User: The target is archemetzincin from a Spirochaetota bacterium.

Target sequence: MLWLKSALTDTLNCDVSLRDSISLPSEWYNSARGQYCGVDFLRALEHIPRKDYGPILGVADVNCYACGLNFVFGLADPYTGVALVALPRLRQSFYGLAEDEELFRQRALKEAVHELGHTLGLGHCTDTLCVMHFSNMLNDTDRKSANYCELCKRKIGVK

Starting binder: MKEISEEQFKKIVKVFLEYAKGDEDFKEKLKEILKSGAKDEKKREEYLKIRREYIRKKSKRREFYLVIFLGKGKLGILLVLI

Here is the predicted structure of the unmutated complex.
Amino acid sequence: MLWLKSALTDTLNCDVSLRDSISLPSEWYNSARGQYCGVDFLRALEHIPRKDYGPILGVADVNCYACGLNFVFGLADPYTGVALVALPRLRQSFYGLAEDEELFRQRALKEAVHELGHTLGLGHCTDTLCVMHFSNMLNDTDRKSANYCELCKRKIGVK
Amino acid sequence: MKEISEEQFKKIVKVFLEYAKGDEDFKEKLKEILKSGAKDEKKREEYLKIRREYIRKKSKRREFYLVIFLGKGKLGILLVLI
């Protein structure tokens, strides 16, 4: 996770502060699904004090779902400015394939930047190379860049 | 993305008010949302606009917070720290 902090700092030209870790409550696990509910993570994050009301990104190495979806790569709440990235489905080994650390790291970075974009006020972008393009599947994620396009950058005041 | 109740929305606006209490312009805008009889959709859209403007104005260099969720006894903690 130190690599993600550095990658976010470089990609977004921002400061990233690592806060105290949160232990996963067993109550968030849905045994019938074999998954955790992503909304519980967001609710826990919104109570963490923030100096400037800045966005919070949670990272969890557990398989997650959200209401109405069989799984999620990530989730964001733009009202409270919190987001989540769920790591397992970003790994090749989740699908029975040989592990690829570089591909995993690129996918995790793209998903993190995407969810943080929602916390900054961005919706989905029609530019398939913009990180804010909606990813139905990992092929969509692998195709896009980790960067906001120029239009999205202007919307959130990023250089 | 979930639909939030009016009660939950008011709580969210009040939390933002605490962060904005040193910023008179944003404070007044948020108070107006709490008093407004406008439709829920309009209030939520105005809130998101205010939040976007606040985050943009508040910091010359944006700061994000990163939180790791840890499973009981997970080796992933060691891999992250290495």
């Amino acid at each position: 996770m130190l690599w993600l902090k550095s990658a976010l700092t470089d990609t977004l030209n921002c400061d990233v502060s690592l806060r105290d870790s949160i232990s996963l409550p067993s109550e968030w696990y849905n045994s019938a699904r074999g998954q955790y509910c992503g909304v519980d993570f967001l609710r826990a994050l919104e109570h963490i004090p923030r100096k400037d009301y800045g966005p919070i990104l949670g990272v969890a190495d557990v398989n997650c779902y959200a209401c109405g979806l069989n799984f999620v790569f990530g989730l964001a709440d733009p009202y409270t400015g919190v987001a989540l990235v769920a790591l397992p489905r970003l790994r090749q080994s989740f699908y029975g394939l040989a592990e690829d650390e570089e591909l995993f790291r690129q996918r995790a970075l793209k998903e993190a930047v995407h969810e943080l974009g929602h916390t900054l006020g961005l919706g989905h972008c029609t530019d398939t190379l913009c990180v804010m393009h909606f990813s139905n599947m990992l092929n969509d994620t692998d195709r896009k860049s980790a960067n906001y396009c120029e239009l999205c950058k202007r919307k959130i005041g990023v250089k | 993305m979930k639909e939030i109740s009016e009660e939950q929305f008011k709580k969210i606006v009040k939390v933002f008010l605490e962060y904005a209490k040193g910023d008179e312009d944003f404070k007044e805008k948020l108070k107006e949302i709490l008093k407004s009889g406008a439709k829920d959709e309009k209030k939520r859209e105005e809130y998101l606009k205010i939040r976007r403007e606040y985050i943009r104005k508040k910091s010359k260099r944006r700061e994000f917070y990163l939180v790791i969720f840890l499973g009981k006894g997970k080796l992933g903690i060691l891999l992250v720290l290495i």

All structures and effects on binding discussed here are computed by a predictive model, not measured.

The first trial swaps binder residues F16→L, L48→D, R62→Y and F64→H. What happens?

Model: The variant ranks far worse, and the model cannot place it reliably on the target. In the starting binder, helix residues F16 and L48 rest against target Y53 and P78/Y79, respectively, and loop residue R62 reaches target I156. Strand residue F64 sits among target L12, C14, P55, L116 and L120. A charge at 48 or a polar ring at 64 could disrupt these largely nonpolar contacts, but the swaps cannot be judged separately. The start remains the parent sequence.

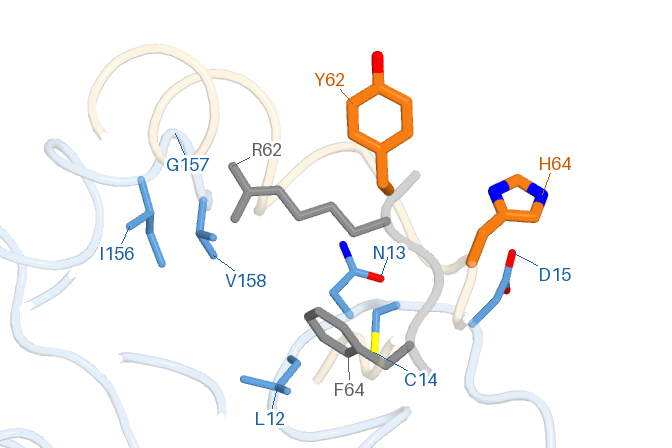
F64→H and R62→Y overlaid on the earlier pose near target L12, C14 and I156, with old side chains gray, new ones orange and target residues blue. Each close-up shows one of several predicted models, with close polar atoms joined by dashes; the text goes by what most predictions agree on, which may be fewer bonds.

User: What about Y19→D with V80→I?

Model: Computed binding drops sharply, so both are discarded. Binder Y19, in the first helix, lies against target R50 and Y53 and hydrogen-bonds to the R50 backbone. The short aspartate keeps only the Y53 contact. In the binder's tail, I80 loses valine's contact with target M1. Losing the tyrosine seems the likelier cause, though it is not tested alone.

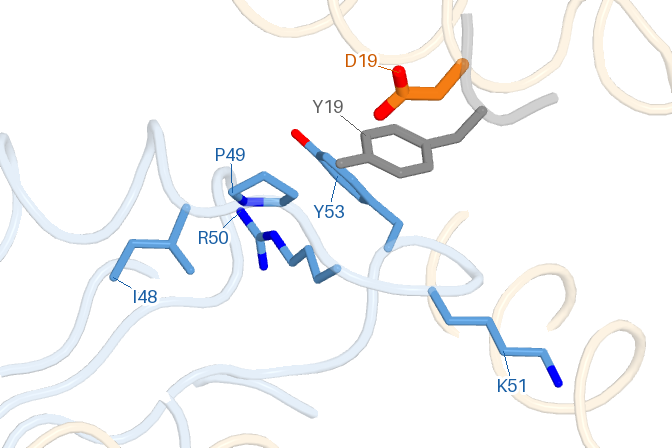
Y19→D beside target R50 and Y53.

User: The next trial combines K2→A, R62→L, L66→I and V80→F.

Model: This is a better predicted binder and becomes the parent sequence. Binder L62 gives up arginine's links to target D15 and I156 and meets P55. On the strand, I66 keeps its backbone bonds to target S17 and R19 while trading L57 for M1 and L8. F80 reaches target W3, L87 and F104, and position 2 stays off the interface. Added nonpolar contact may outweigh binder R61's lost salt bridge to target D15, but no single swap can take the credit.

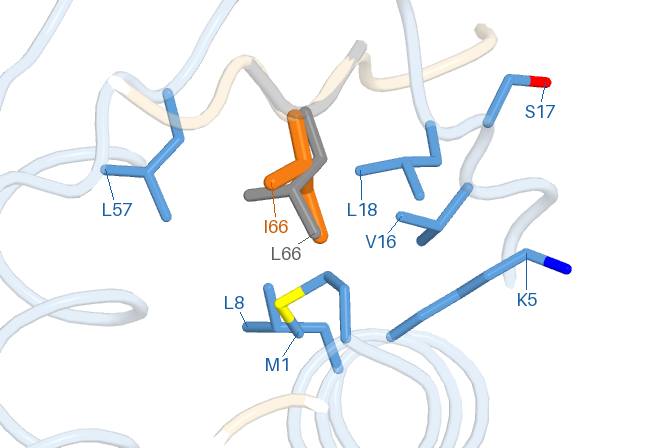
L66→I among target M1, K5, L8, V16 and L18.

User: How do F64→N and I82→V fare?

Model: They rank much worse, with no dependable bound arrangement, and are dropped. Binder I82 only grazes target M1, whereas F64 fills a hydrophobic pocket. The probable problem is the small, polar asparagine, which would leave that pocket underfilled and its amide short of partners.

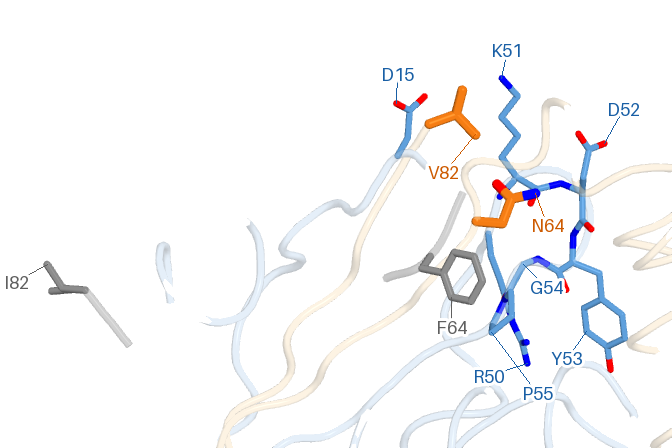
F64→N and I82→V overlaid on the earlier pose, with target D15 and R50 through P55.

User: And S59→I together with E63→T?

Model: Computed binding goes up, and the parent sequence takes on both swaps. In the binder's third helix, S59 hydrogen-bonds to the backbone of target G157; isoleucine instead nestles against L120, G157 and V158. In the following loop, T63 loses glutamate's hydrogen bond to target S17 but still touches D15 and S17 and now hydrogen-bonds to D52. Covering a nonpolar patch could help, as could removing a negative charge near those aspartates.

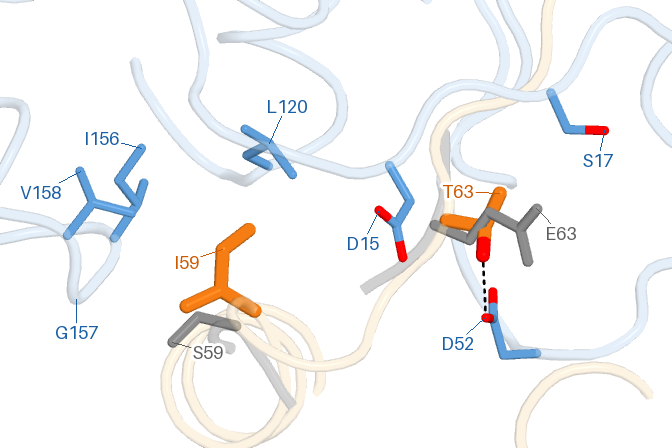
E63→T and S59→I with target D15, S17, D52, L120 and V158.

User: What do I68→L and I82→L do?

Model: The ranking stays about level, so neither is kept. Binder L68 retains the backbone pairing with target I22 and the contact with V59, and adds L18. Residue 82 merely brushes the target either way. These similar side chains appear interchangeable here.

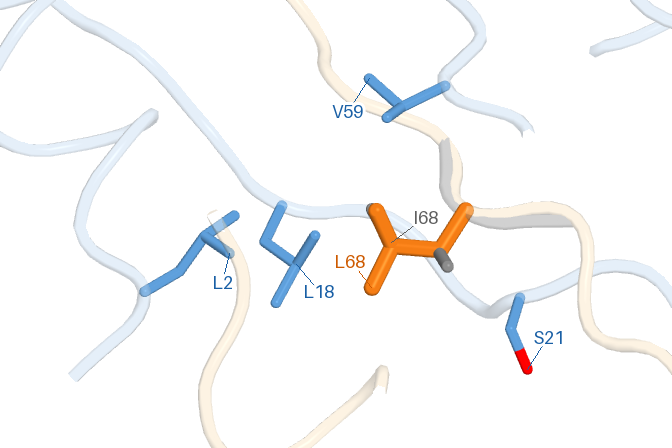
I68→L near target L18 and V59.

User: Now take L48→W, F64→Y, Y65→E and V67→R.

Model: The result is expected to be a much weaker binder and is set aside, although the strand's backbone pairing survives. Binder W48 adds target G121 to its contacts, and Y64 stays in the pocket. E65 forms a salt bridge with target R19 but loses tyrosine's contacts with R50 through D52. R67 bonds to the backbone of target D20, yet puts a charge where valine meets I22, L45 and I48, and close to R19. That mismatch is a plausible cause, as is tryptophan's bulk.

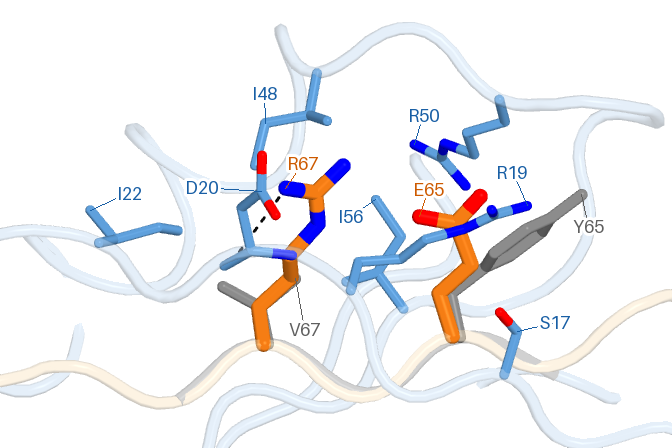
V67→R and Y65→E around target R19, D20, I22 and I48.

User: Does L62→M with G71→E change anything?

Model: Predicted binding hardly moves, and the parent sequence stands. Binder L62 now lies along target D52, Y53 and G54, and methionine keeps Y53 and G54. Loop residue E71 reaches target V62, where glycine only skims L24, without apparent benefit.

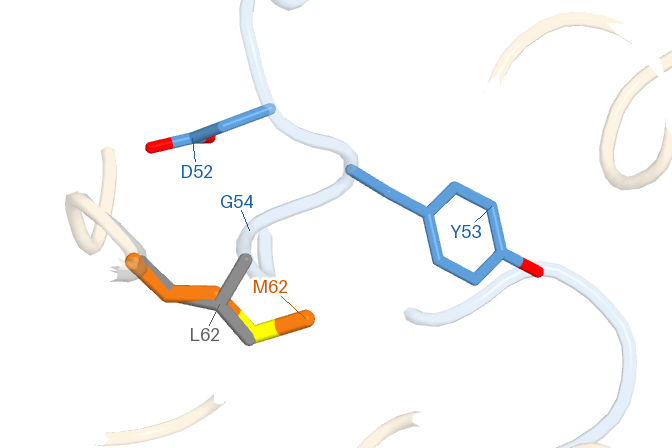
L62→M beside target D52, Y53 and G54.

User: What follows from F64→I and L70→S?

Model: The variant ranks about the same and is not adopted. Binder I64 loses target L120 but still meets L12, C14, P55 and L116, so this pocket apparently needs no aromatic ring. S70 gives up leucine's contact with target S21 while keeping the backbone bonds to I22 and L24.

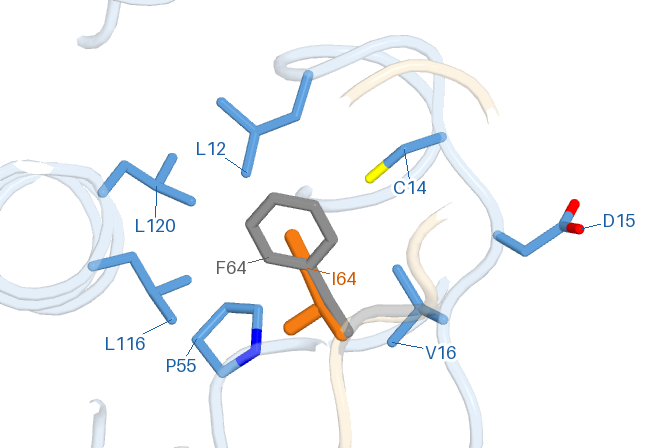
F64→I among target L12, C14, P55 and L116.

User: Consider M1→R, R51→D, G71→A and L81→Y.

Model: This is a far poorer predicted binder, with no trustworthy placement, and it is rejected. Binder residues 1, 71 and 81 have little or no target contact in the parent sequence. R51, however, reaches from the third helix to hydrogen-bond with target Y53 and the backbones of P78 and T119. Aspartate is short and cannot donate those bonds, making it the leading suspect.

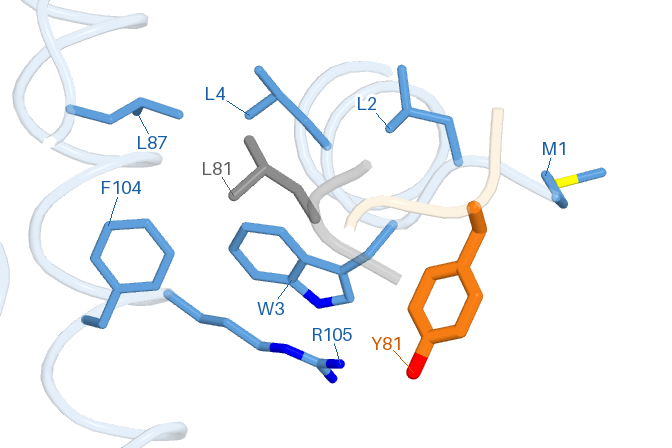
L81→Y overlaid on the earlier pose near target L2, W3 and F104.

User: How about Y65→D plus F80→K?

Model: Computed binding is essentially unchanged, so the parent sequence stays. Binder D65 loses tyrosine's contacts with target R50 through D52 but keeps the backbone bonds to P55 and L57 and forms a salt bridge with R19, which may compensate. This suggests E65 is not the main trouble in the earlier trial. F80 has no lasting target contact in this parent sequence, and neither does lysine.

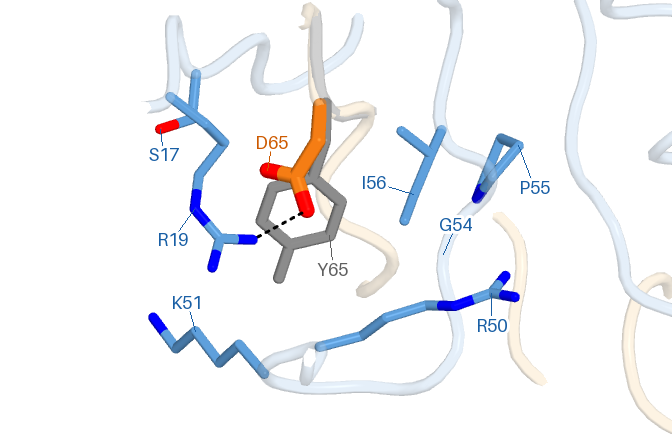
Y65→D near target R19 and I56.

User: And L62→M, this time with L70→A?

Model: The ranking holds steady, and neither swap carries forward. Binder M62 keeps only target G54, while A70 loses S21 but preserves its backbone pairing. As with serine, position 70 seems to contribute mostly through its main chain.

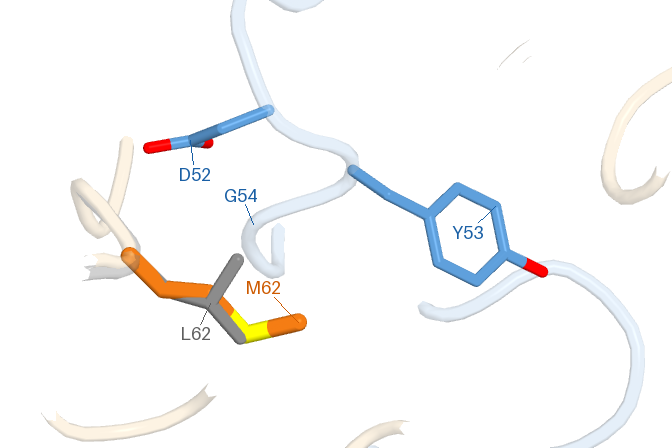
L62→M with target D52, Y53 and G54.

User: What if the binder's tail gets L79→Y and F80→Y?

Model: It is expected to bind about as well, so the parent sequence is retained. Neither position holds a consistent target contact before or after, which probably explains the tolerance.

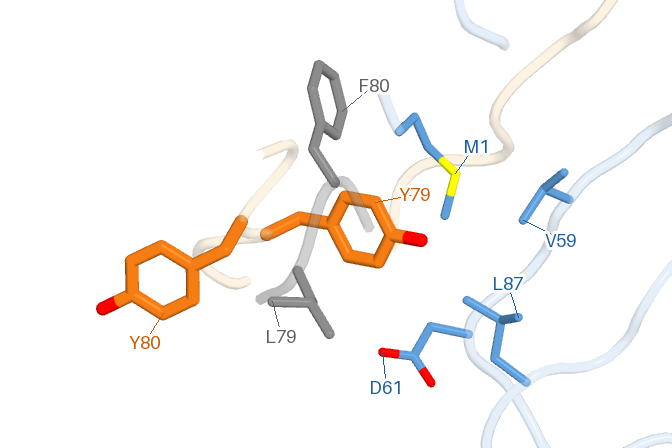
L79→Y and F80→Y near target M1, V59 and L87, with the old binder overlaid on the new pose.

User: Next come F16→Y, Y47→R, L48→Q and L62→V.

Model: The variant ranks far worse and is discarded; its position on the target is uncertain. In the parent sequence, binder F16 and L62 touch target Y53. Binder Y47 and L48 lie against target Y79, with Y47 also bonding to its backbone and L48 covering P78. Making both of those helix residues strongly polar may undo this patch, though the other swaps could contribute.

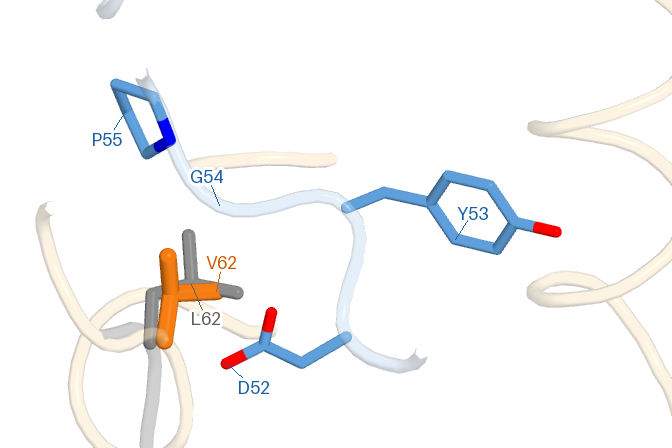
L62→V beside target D52 through P55.

User: What is the effect of L81→D and I82→A?

Model: There is no appreciable change in predicted binding, and the swaps are not kept. The binder's last residues lose only a glancing contact with target W3. Such tolerance at 82 further implicates asparagine in the trial pairing F64→N with I82→V.

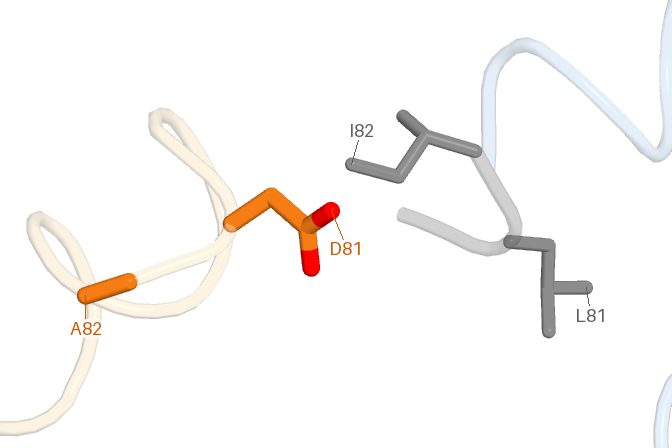
L81→D and I82→A, with the old binder overlaid on the new pose and no target residue close enough to show.

User: How does a trial of M1→E, F64→L, V67→L and I68→G turn out?

Model: It ranks level with the parent sequence, which stays in place. Binder L64 keeps target P55 and L116, exchanging L12, C14 and L120 for L8 and V16. L67 preserves valine's contacts. G68 loses target V59 but still pairs with the I22 backbone, and binder F80 now reaches V59, perhaps compensating. Position 1 remains off the interface.

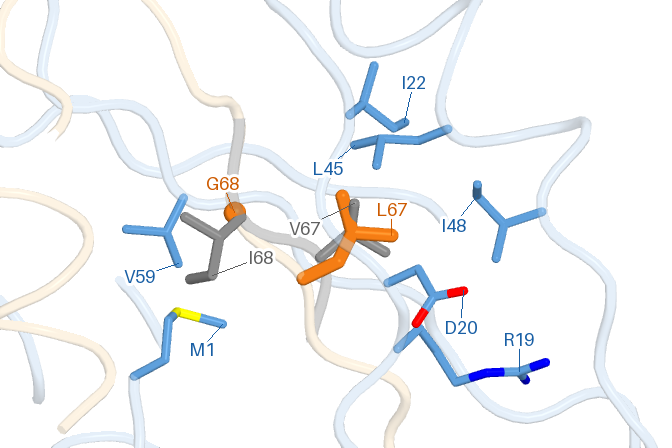
V67→L and I68→G near target I22, L45, I48 and V59.

User: What about R44→K with F64→Y?

Model: Computed binding stays much the same, and neither is adopted. In the binder's third helix, K44 leans on target Y79 as arginine does. Y64 keeps all of phenylalanine's contacts, so the pocket seems to accept a hydroxyl on a large ring. That points away from Y64 in the earlier trial containing it, leaving R67 and W48 as the likelier causes.

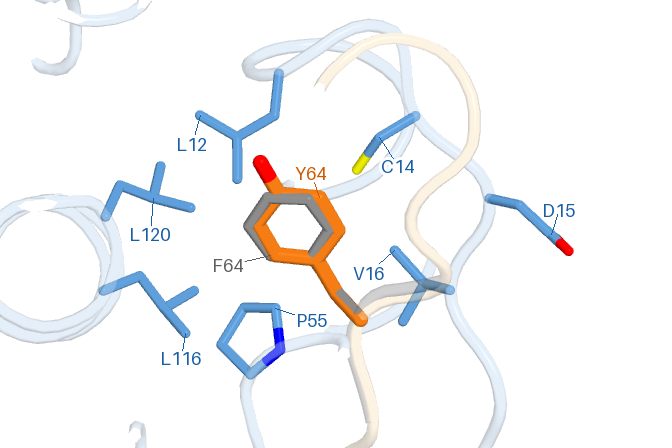
F64→Y among target L12, C14, P55, L116 and L120.

User: And R56→K with I66→L?

Model: The predicted strength is about equal, so the parent sequence is unchanged. Binder K56, in the third helix, keeps arginine's hydrogen bond to the backbone of target R154 and its contacts with K155 and I156. L66 trades target L2 and L8 for L57. Since restoring leucine has no evident cost, L66→I may have contributed little to the earlier gain.

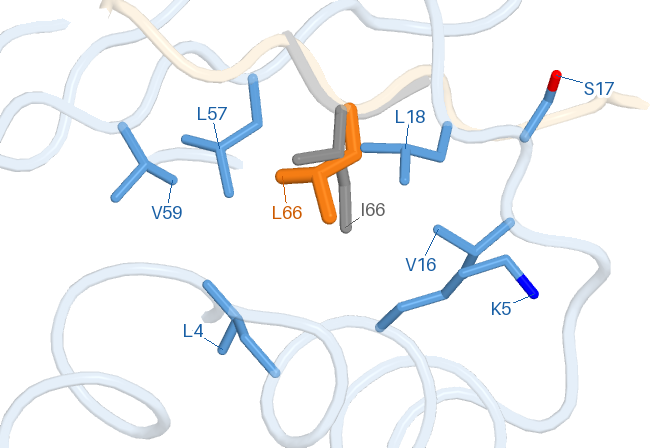
I66→L near target K5, V16, L18 and L57.

User: Which design ranks best overall?

Model: The one carrying K2→A, S59→I, R62→L, E63→T, L66→I and V80→F. It ranks better than the start, and its interface is predicted with confidence.

Final binder: MAEISEEQFKKIVKVFLEYAKGDEDFKEKLKEILKSGAKDEKKREEYLKIRREYIRKKIKRLTFYIVIFLGKGKLGILLFLI

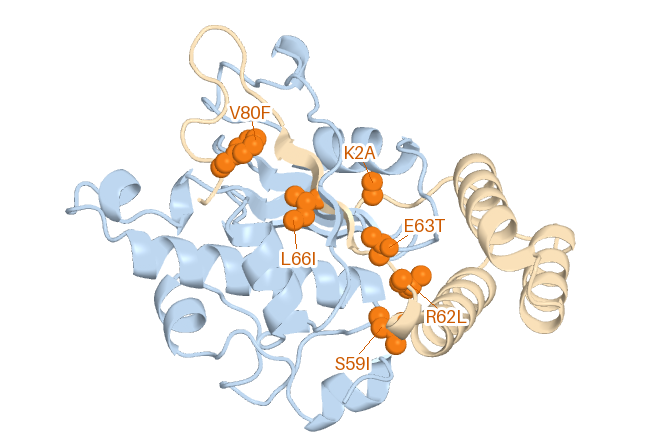
The final complex, with the target pale blue, the binder pale orange and side chains that differ from the start as orange spheres.

User: What does this target want from a binder?

Model: The predictions favor a strand, binder residues 64 to 70, whose backbone pairs with target D15 through L24 on one side and P55 through V59 on the other. Position 64 suits a sizeable hydrophobic side chain, with F, Y, I and L all tolerated, while 66 and 67 suit aliphatic ones. Binder F69 meets target W28, F41 and L45 but is never varied. Positions 65, 68 and 70 are more forgiving, and the tail seems to matter little.

On the binder's helices, the predictions favor keeping Y19 against target R50 and Y53, Y47 and L48 against target Y79, and R51 as a long hydrogen-bond donor. They also favor I59 against target L120 together with T63 near target D52, and L or M at 62.

The swaps to avoid appear to be N or H at 64, arginine at 67, aspartate at 19 or 51, and polar or very bulky residues at 48. Each occurs only alongside other swaps, so these cautions remain inferences.